# Substitutions in an antibody Fv directed at a Lactobacillaceae phage protein

Target, a phage protein from Lactobacillaceae: MNIKVNDKEFELNFGIGFLRELDKVAGVDVQGISMGMALTRTLPALKGWDMLALINALYCATHADNPRPSYDDVANAVGSQTDKQIEKLFTDVLAELKKSPVVRFSVNKLTQN

Starting Fv, with heavy and light chains each numbered sequentially: VH: QVQLQESGPGLVAPSQSLSITCTVSGFSLSYYSLNWVRQPPGKGLEWLGMITWFGSTYYNSALKSRLSISKDNSKSQVFLKMNSLHTDDTARYYCARKKYLILDYWGQGTTLTVSS VL: DIVLTQSPASLSASVGETVTITCRASGNVEFYLAWYQQKQGKSPQLLVYYINQLADGVPSRFSGSGSGTQYSLKINSLQPEDFGSYYCQHSDETSVTFGGGTKLEIK

Co-folded model of the target and the binder:
């Protein structure tokens, strides 16, 4: 999956680096960093069509791009899209997260007793 | 303070159409999805549908052919329309705000009676 | 679509008793199972979300549990204000589903 920011294409990576980036962004609410804690907030928010969760997920997924787009550039690129394009971004991100082995592993741990 | 208030006709004849308005305050419809839920007298909750903050609509599959949800962000209003009413559509109709995957704020509901 | 089956449909109990209400899902709900309380003549109120997380202001005598397709709401040491109806709920991106409800009455 790619996104276009300032007329450039950026590849998205939803692997372990994405999870580390999510922990940095979501860690503002929690003292200390815990693996998978950001995902328990981000997945329900994405499934609930939360715009900030979308922007955060897209930005965190650019962690492997060189040069990397800024957070503000990603946010502006999302904010300039039509409602149908934004809906497609949500569904595409959710589909990519389902395919990600590290995300599936983390979700399976959260659903265990 | 987050508030939701439903207003509707109260009594409608069978085969007619229902139109109910949800007026919201304390939050923006540009950031939140709005849901409609009904409850027949003495029965359980039935989800009818929702409108997302970006304007997409989703409906209970069993009722989809009769339902239409729309909104006016500038008036802070969400509208429910239901066609071809039957006496079984007699219920209390709620609007509710969806936060992520839960319905965190509800209106007090408005009662619709479908009777000849 | 997910179907939620609640049991029992109704339940009589005395103040101070402990009760358990169950909700069975027809498919995988992951975390996304919530419980609502509805007192007679009032709107539903969130009690529990993500299986076992108490909503703000909910007393600790309420607890949620479960995994797979089987979920429960437990109310320890019933109080007079706990009588009413209880609903489990699942939601995904495009739908919301409620269980059939459990009416909890004073014995």
């Amino acid at each position: 999956m790619n996104i276009k920011v300032n007329d450039k294409e950026f590849e998205l990576n939803f692997g372990i680096g994405f999870l580390r980036e999510l922990d940095k962004v979501a860690g503002v609410d929690v003292q200390g960093i815990s693996m998978g804690m950001a995902l328990t907030r981000t997945l329900p928010a994405l499934k609930g069509w939360d715009m900030l969760a979308l922007i955060n997920a897209l930005y965190c997924a650019t962690h492997a791009d060189n040069p990397r787009p800024s957070y503000d550039d990603v946010a502006n690129a999302v904010g300039s899209q039509t409602d149908k394009q934004i809906e497609k971004l949500f569904t595409d991100v959710l589909a990519e997260l389902k395919k990600s082995p590290v995300v599936r592993f983390s979700v399976n741990k959260l659903t265990q007793n | 303070q987050v508030q939701l208030q439903e207003s509707g006709p109260g009594l409608v004849a069978p085969s007619q159409s229902l139109s109910i308005t949800c007026t919201v305050s304390g939050f923006s419809l540009s950031y939140y999805s709005l849901n409609w839920v009904r409850q027949p007298p003495g029965k359980g909750l039935e989800w009818l549908g929702m409108i997302t903050w970006f304007g997409s609509t989703y409906y209970n599959s069993a009722l989809k052919s009769r339902l239409s949800i729309s909104k006016d962000n500038s008036k802070s209003q969400v509208f429910l329309k239901m066609n071809s009413l039957h006496t079984d559509d007699t219920a209390r109709y709620y609007c509710a705000r969806k936060k992520y995957l839960i319905l965190d704020y509800w209106g007090q509901g408005t009662t619709l009676t479908v009777s000849s | 679509d997910i179907v939620l089956t609640q049991s029992p449909a109704s339940l009589s109990a005395s103040v101070g008793e402990t009760v358990t209400i169950t909700c069975r899902a027809s498919g995988n709900v992951e975390f996304y199972l919530a419980w609502y309380q509805q007192k007679q003549g009032k709107s539903p109120q969130l009690l529990v979300y993500y299986i076992n997380q108490l909503a703000d202001g909910v007393p600790s005598r309420f607890s949620g549990s479960g995994s797979g397709t089987q979920y429960s709401l437990k109310i320890n040491s019933l109080q007079p204000e706990d009588f009413g109806s209880y609903y489990c709920q699942h939601s995904d991106e495009t739908s919301v589903t409620f269980g059939g409800g459990t009416k909890l009455e004073i014995k």

All structures and binding outcomes described here come from computational prediction, not from measurement.

## Heavy Tyr31→His and light Tyr32→Phe

In the starting design, heavy Tyr31 has no consistent contact with the target, while light Tyr32 rests against target Pro44 and Lys47. With His and Phe in their places, computed binding goes up, and this variant becomes the template on which further substitutions are made.

Light Phe32 keeps both contacts and adds target Leu43, and neighboring light Phe31 trades target Thr111 for Thr40. Removing the hydroxyl may suit this largely nonpolar patch. Heavy His31 gains no contact, although its contribution cannot be separated out.

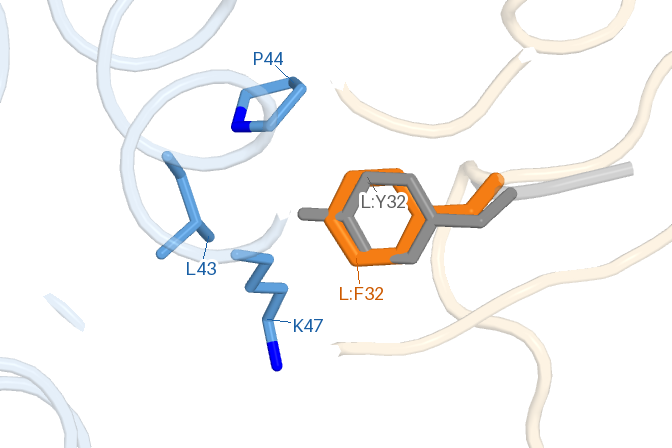
Light Tyr32→Phe, with the old side chain in gray, the new one in orange, and target Leu43, Pro44 and Lys47 in blue. Here and below, any dashes link polar atoms that lie close in one sampled model; the description keeps to bonds found in a majority of the models.

## Light Glu30→Asn

Light Glu30 forms a salt bridge with target Lys47. When it becomes Asn, computed binding goes down sharply, and the template is retained.

Light Asn30 touches target Val107 instead. The shorter, neutral amide cannot form the ion pair, which probably accounts for the loss in this template.

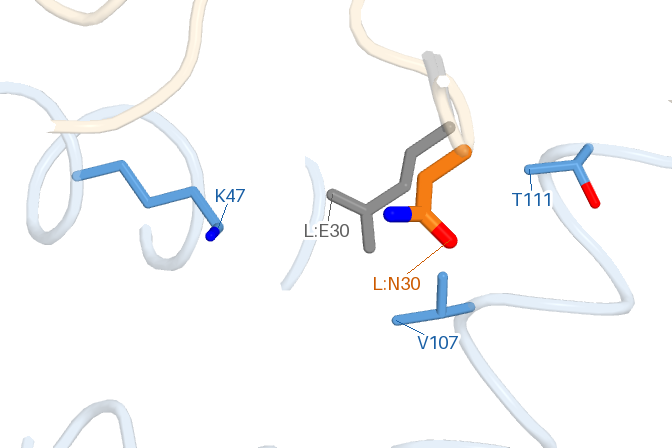
Light Glu30→Asn beside target Lys47, Val107 and Thr111.

## Heavy Thr52→Ser and light Asp92→Asn

Heavy Thr52 lies against target Trp49, and light Asp92 only grazes target Lys47. Computed binding goes down with the pair of substitutions, so neither is kept.

Heavy Ser52 loses the tryptophan contact, while light Asn92 stays marginal. The missing methyl group may be responsible, as may the removal of a negative charge near the lysine.

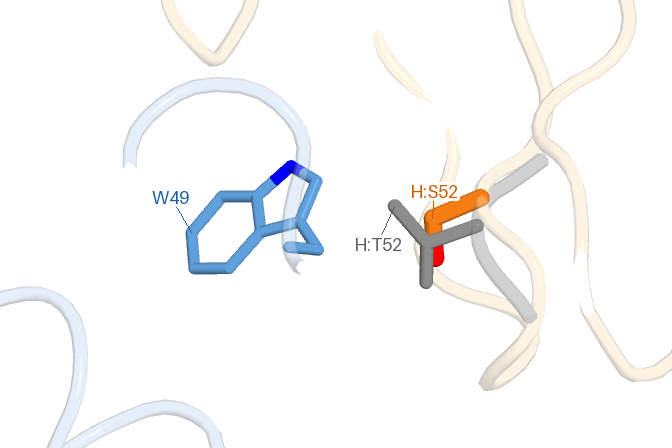
Heavy Thr52→Ser next to target Trp49.

## Heavy Tyr58→Leu and light Tyr50→Arg

Heavy Tyr58 contacts target Trp49 and hydrogen-bonds to target Glu87, and light Tyr50 sits against target Pro44. With both replaced, computed binding goes down steeply. The template stands.

This variant cannot be placed reliably on the target, so its contacts are unknown. Leucine cannot supply the hydrogen bond, and arginine may be a poorer partner for proline than an aromatic ring, but either explanation is conjecture.

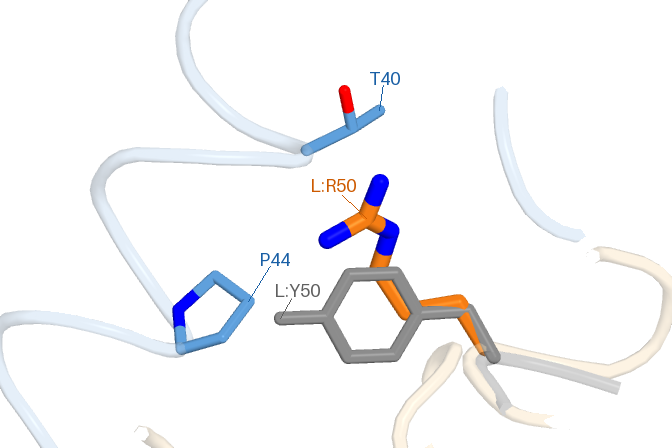
Light Tyr50→Arg with target Thr40 and Pro44.

## Heavy Phe54→Ser, heavy Leu101→Met and light Asp92→Gly

Heavy Phe54 meets target Trp49, Asp83 and Glu87, heavy Leu101 meets target Pro44 and Lys47, and light Asp92 brushes the same lysine. In the triple variant, computed binding goes down by a wide margin, and the substitutions are discarded.

The predicted arrangement is too uncertain to yield contacts. Loss of the phenyl ring is a plausible cause, though the more flexible methionine and glycine could also contribute.

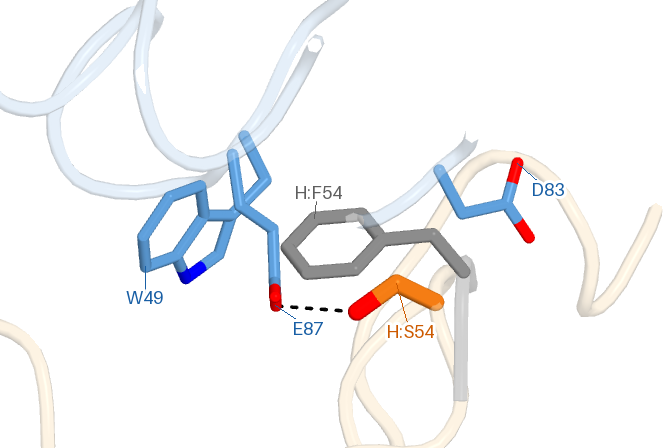
Heavy Phe54→Ser among target Trp49, Asp83 and Glu87.

## Heavy Trp53→Ile and heavy Ser56→His

Heavy Trp53 hydrogen-bonds to the backbone of target Trp49 and packs against target Trp49, Met51 and Ile86. Heavy Ser56 hydrogen-bonds to target Glu87. Computed binding goes down when both are substituted, leaving the template as it is.

Heavy Ile53 touches only target Trp49, without the backbone bond, whereas heavy His56 preserves the bond to target Glu87. Hydrogen bonds from heavy Tyr58 to target Glu87 and from light Glu93 to target Trp49 also disappear. These losses seem to outweigh new packing of heavy Phe54 against target Ile86 and Phe90, and a new bond from heavy Tyr100 to target Asp50.

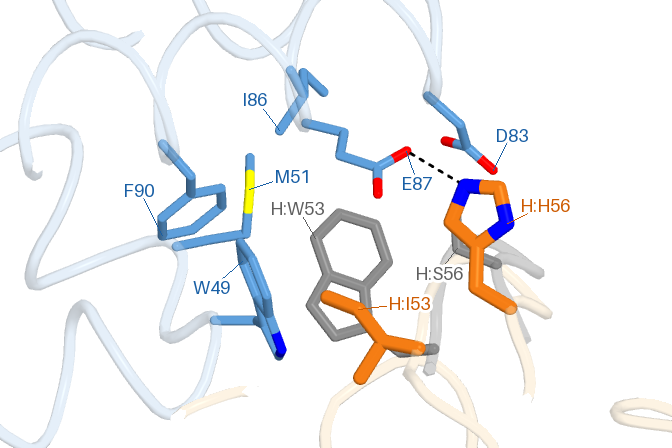
Heavy Trp53→Ile and Ser56→His with target Trp49, Met51, Ile86 and Glu87.

## Light Glu93→Ile

Light Glu93 lies against target Lys47, Trp49 and Leu94, making a salt bridge with the lysine and a backbone hydrogen bond with the tryptophan. With Ile here, computed binding goes down, and the template keeps Glu.

Light Ile93 preserves the packing and the backbone bond and also reaches target Phe90, while light Asp92 pairs with target Lys47. Apparently neither the extra nonpolar contact nor the substitute ion pair makes up for the original salt bridge.

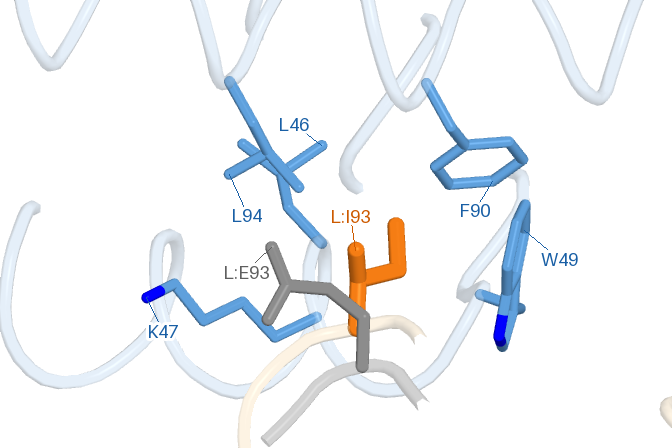
Light Glu93→Ile near target Lys47, Trp49, Phe90 and Leu94.

## Heavy Ser56→Tyr

This variant places tyrosine where heavy Ser56 hydrogen-bonds to target Glu87. Computed binding goes down markedly, and the substitution is dropped.

No dependable model of the complex emerges, so contacts cannot explain the result. A bulky, rigid ring may simply not fit beside the glutamate.

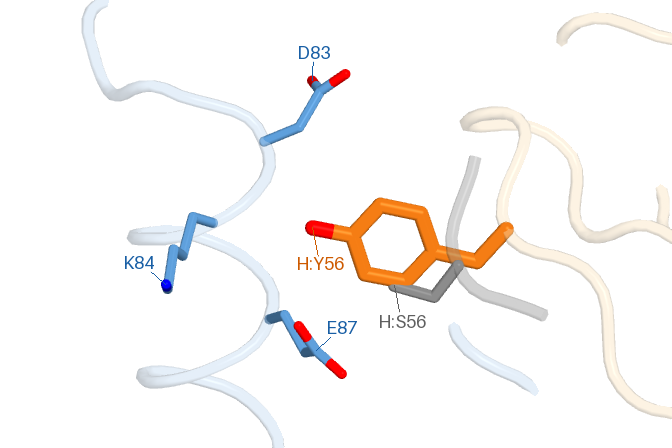
Heavy Ser56→Tyr with target Asp83, Lys84 and Glu87.

## Heavy Tyr100→His

Heavy Tyr100, in CDR-H3, covers target Pro44, Ala45 and Asp50. On changing it to His, computed binding goes up, and the variant becomes the template.

Heavy His100 retains these contacts and adds a hydrogen bond to target Asp50. Elsewhere, light Phe31 gains target Leu43, and heavy Thr52 loosens from target Trp49. The likely benefit is a smaller ring that still packs while presenting a donor to the aspartate.

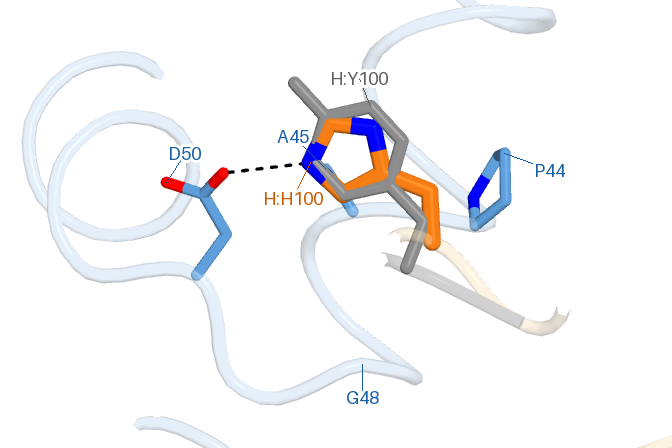
Heavy Tyr100→His beside target Pro44, Ala45, Gly48 and Asp50.

## Heavy Phe54→Leu

Leucine replaces heavy Phe54, whose ring contacts target Trp49, Asp83 and Glu87. Computed binding goes down, so Phe stays.

Heavy Leu54 keeps the two acidic neighbors but exchanges target Trp49 for Ile86. Heavy Trp53 loses that isoleucine, and heavy Thr52 regains target Trp49. An aromatic ring against the target tryptophan seems to matter more than hydrophobicity alone, consistent with the earlier serine-containing variant.

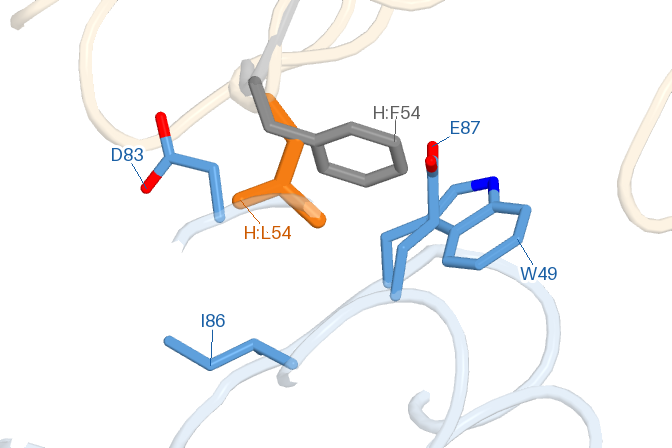
Heavy Phe54→Leu among target Trp49, Asp83, Ile86 and Glu87.

## Heavy Trp53→Gln

Glutamine replaces heavy Trp53, which bonds to the target Trp49 backbone and touches target Trp49, Met51 and Ile86. Computed binding stays about level, and the template is unchanged.

Heavy Gln53 gives up the packing but hydrogen-bonds to the backbone of both target Gly48 and Trp49. Heavy Phe54 adds target Ile86 and Phe90, while light Glu93 loses target Leu94. A donor for the backbone, which Trp and Gln have and Ile lacks, may count for more here than bulk.

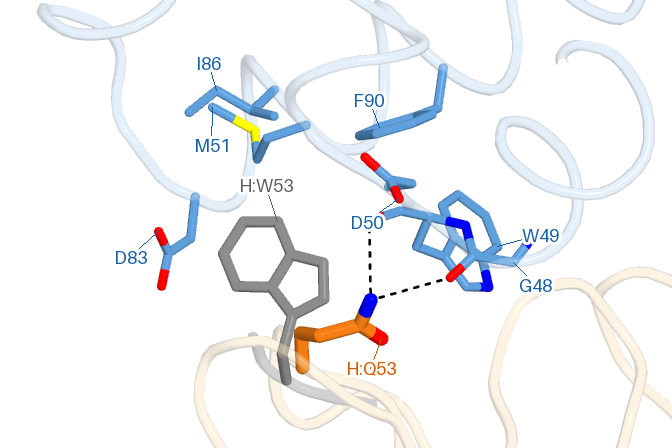
Heavy Trp53→Gln with target Gly48, Trp49, Met51 and Ile86.

## Heavy Ser56→Arg

In the current template, heavy Ser56 makes only glancing contact with target Glu87. Substituting Arg leaves computed binding essentially unchanged, and the variant is not adopted.

Heavy Arg56 forms a salt bridge with that glutamate, while heavy His100 loses its packing against target Asp50. The effects may cancel. Arginine's flexibility could explain why it is tolerated where tyrosine is not.

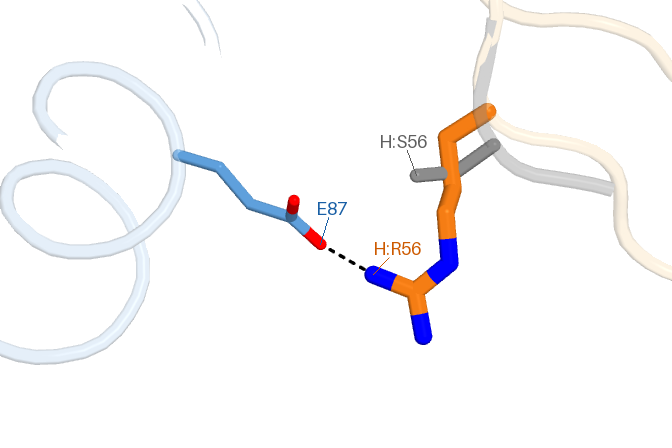
Heavy Ser56→Arg next to target Glu87.

## Heavy Ser56→Arg, heavy Lys99→Tyr and light Phe31→Trp

Heavy Ser56 grazes target Glu87, heavy Lys99 has no lasting target contact, and light Phe31 lies against target Thr40, Leu43, Pro44 and Leu110. With all three substituted, computed binding goes up, making this variant the template.

Light Trp31 keeps the old contacts, extends to target Val107 and Thr111, and hydrogen-bonds to the target Thr40 backbone. Heavy Arg56 pairs with target Glu87, and heavy Tyr99 finds no steady partner. Heavy His100 loses target Pro44, and light Glu30 exchanges its salt bridge for contact with target Thr111, so that bridge appears dispensable in this setting.

Because the arginine alone changes little, the broader, hydrogen-bonding indole is the likeliest source of the gain, although no variant isolates it.

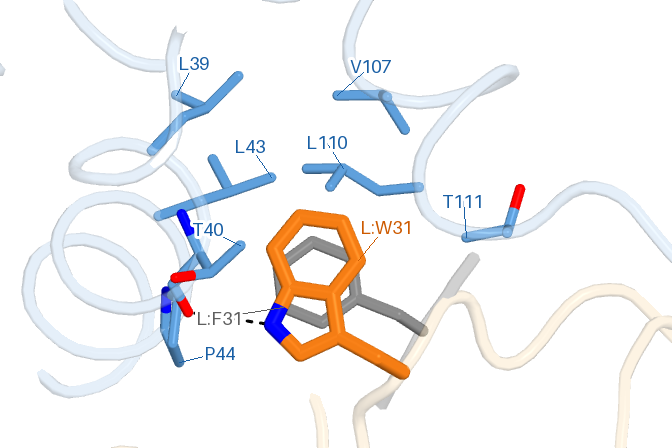
Light Phe31→Trp among target Thr40, Leu43, Pro44, Val107, Leu110 and Thr111.

## Heavy Phe54→Ile, heavy Tyr58→His and light Glu93→Gln

All three original residues border target Trp49. Heavy Phe54 packs against it, heavy Tyr58 now only brushes it and target Glu87, and light Glu93 contacts it while pairing with target Lys47. Computed binding goes down strongly in this variant, and the template is kept.

The Fv shifts on the target. Heavy Ile54 touches only target Asp83 and Glu87, heavy His58 has no stable contact, and light Gln93 retains only packing against target Lys47. Heavy Trp53 also loses its backbone bond and its contact with target Met51. The combined loss of support around target Trp49 probably explains the decline.

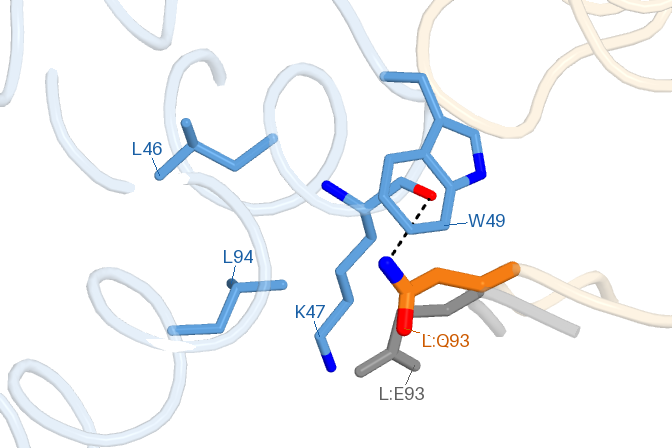
Light Glu93→Gln near target Leu46, Lys47, Trp49 and Leu94.

## Heavy Thr52→Gly and heavy Tyr58→Glu

Heavy Thr52 and Tyr58 both skim target Trp49, and the tyrosine also skims target Glu87. When they become Gly and Glu, computed binding goes down sharply, and neither is carried forward.

Neither new residue holds a contact, and light Glu93 loses target Leu94. These small changes do not account for so large a fall. Glycine may loosen CDR-H2, and the new carboxylate may repel target Glu87.

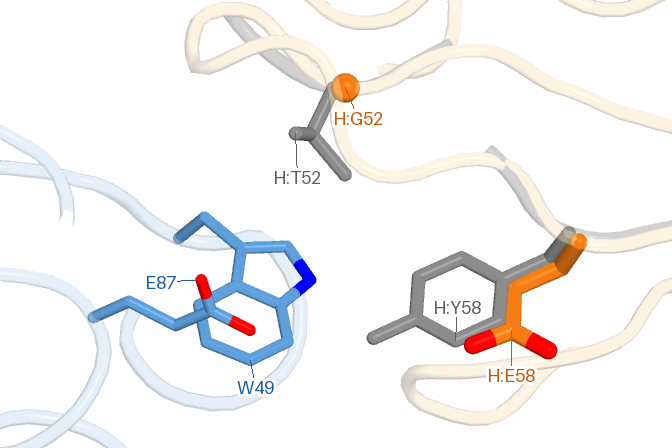
Heavy Thr52→Gly and Tyr58→Glu with target Trp49 and Glu87.

## Light Trp31→Ile and light Glu93→Met

Light Trp31 spans the target helices bearing Thr40 and Leu110, while light Glu93 contacts target Lys47, Trp49 and Leu94. With Ile and Met in their places, computed binding goes far down, and the template remains.

Light Ile31 touches only target Thr111, and light Phe32 loses target Leu43. Light Met93 keeps the packing and backbone bond but not the salt bridge. Heavy Arg56 and Tyr58 engage target Glu87 more closely, and the tyrosine regains target Trp49. These gains apparently cannot offset losing the indole and the charge together.

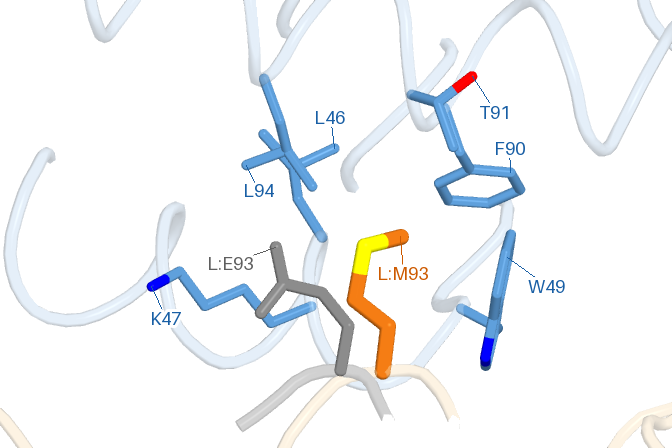
Light Glu93→Met near target Lys47, Trp49, Phe90 and Leu94.

## The design carrying heavy His31, Arg56, Tyr99 and His100 with light Trp31 and Phe32

The best design combines heavy Tyr31→His, Ser56→Arg, Lys99→Tyr and Tyr100→His with light Phe31→Trp and Tyr32→Phe. Its computed binding is far above that of the starting Fv, and its interface is predicted with confidence.

Final sequence: VH: QVQLQESGPGLVAPSQSLSITCTVSGFSLSHYSLNWVRQPPGKGLEWLGMITWFGRTYYNSALKSRLSISKDNSKSQVFLKMNSLHTDDTARYYCARKYHLILDYWGQGTTLTVSS VL: DIVLTQSPASLSASVGETVTITCRASGNVEWFLAWYQQKQGKSPQLLVYYINQLADGVPSRFSGSGSGTQYSLKINSLQPEDFGSYYCQHSDETSVTFGGGTKLEIK

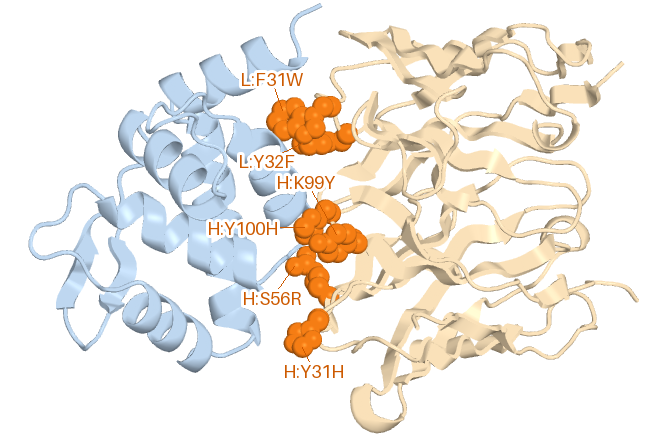
The whole final complex, with the target in pale blue, the Fv in pale orange, and side chains that differ from the start as orange spheres.

On the light chain, the predictions favor aromatic rings around target Leu43 and Pro44: Trp at 31, which also reaches target Val107, Leu110 and Thr111, Phe at 32, and probably Tyr at 50. They favor Glu at light 93 to pair with target Lys47, and Glu over Asn at light 30.

On the heavy chain, they favor Phe at 54 against target Trp49, a hydrogen-bond donor such as Trp or Gln at 53 for that residue's backbone, and His at 100 to bond with target Asp50. Heavy Leu101 adds nonpolar contact with target Pro44 and Lys47, and heavy 56 accepts small Ser or flexible Arg facing target Glu87.

The predictions disfavor Tyr at heavy 56, an aliphatic residue at heavy 54, and trading the charge at light 93 for nonpolar contact. Less certainly, since the evidence comes from combined substitutions, they also disfavor shrinking light Trp31 or replacing heavy Thr52 and Tyr58, even where those two heavy residues appear only lightly engaged.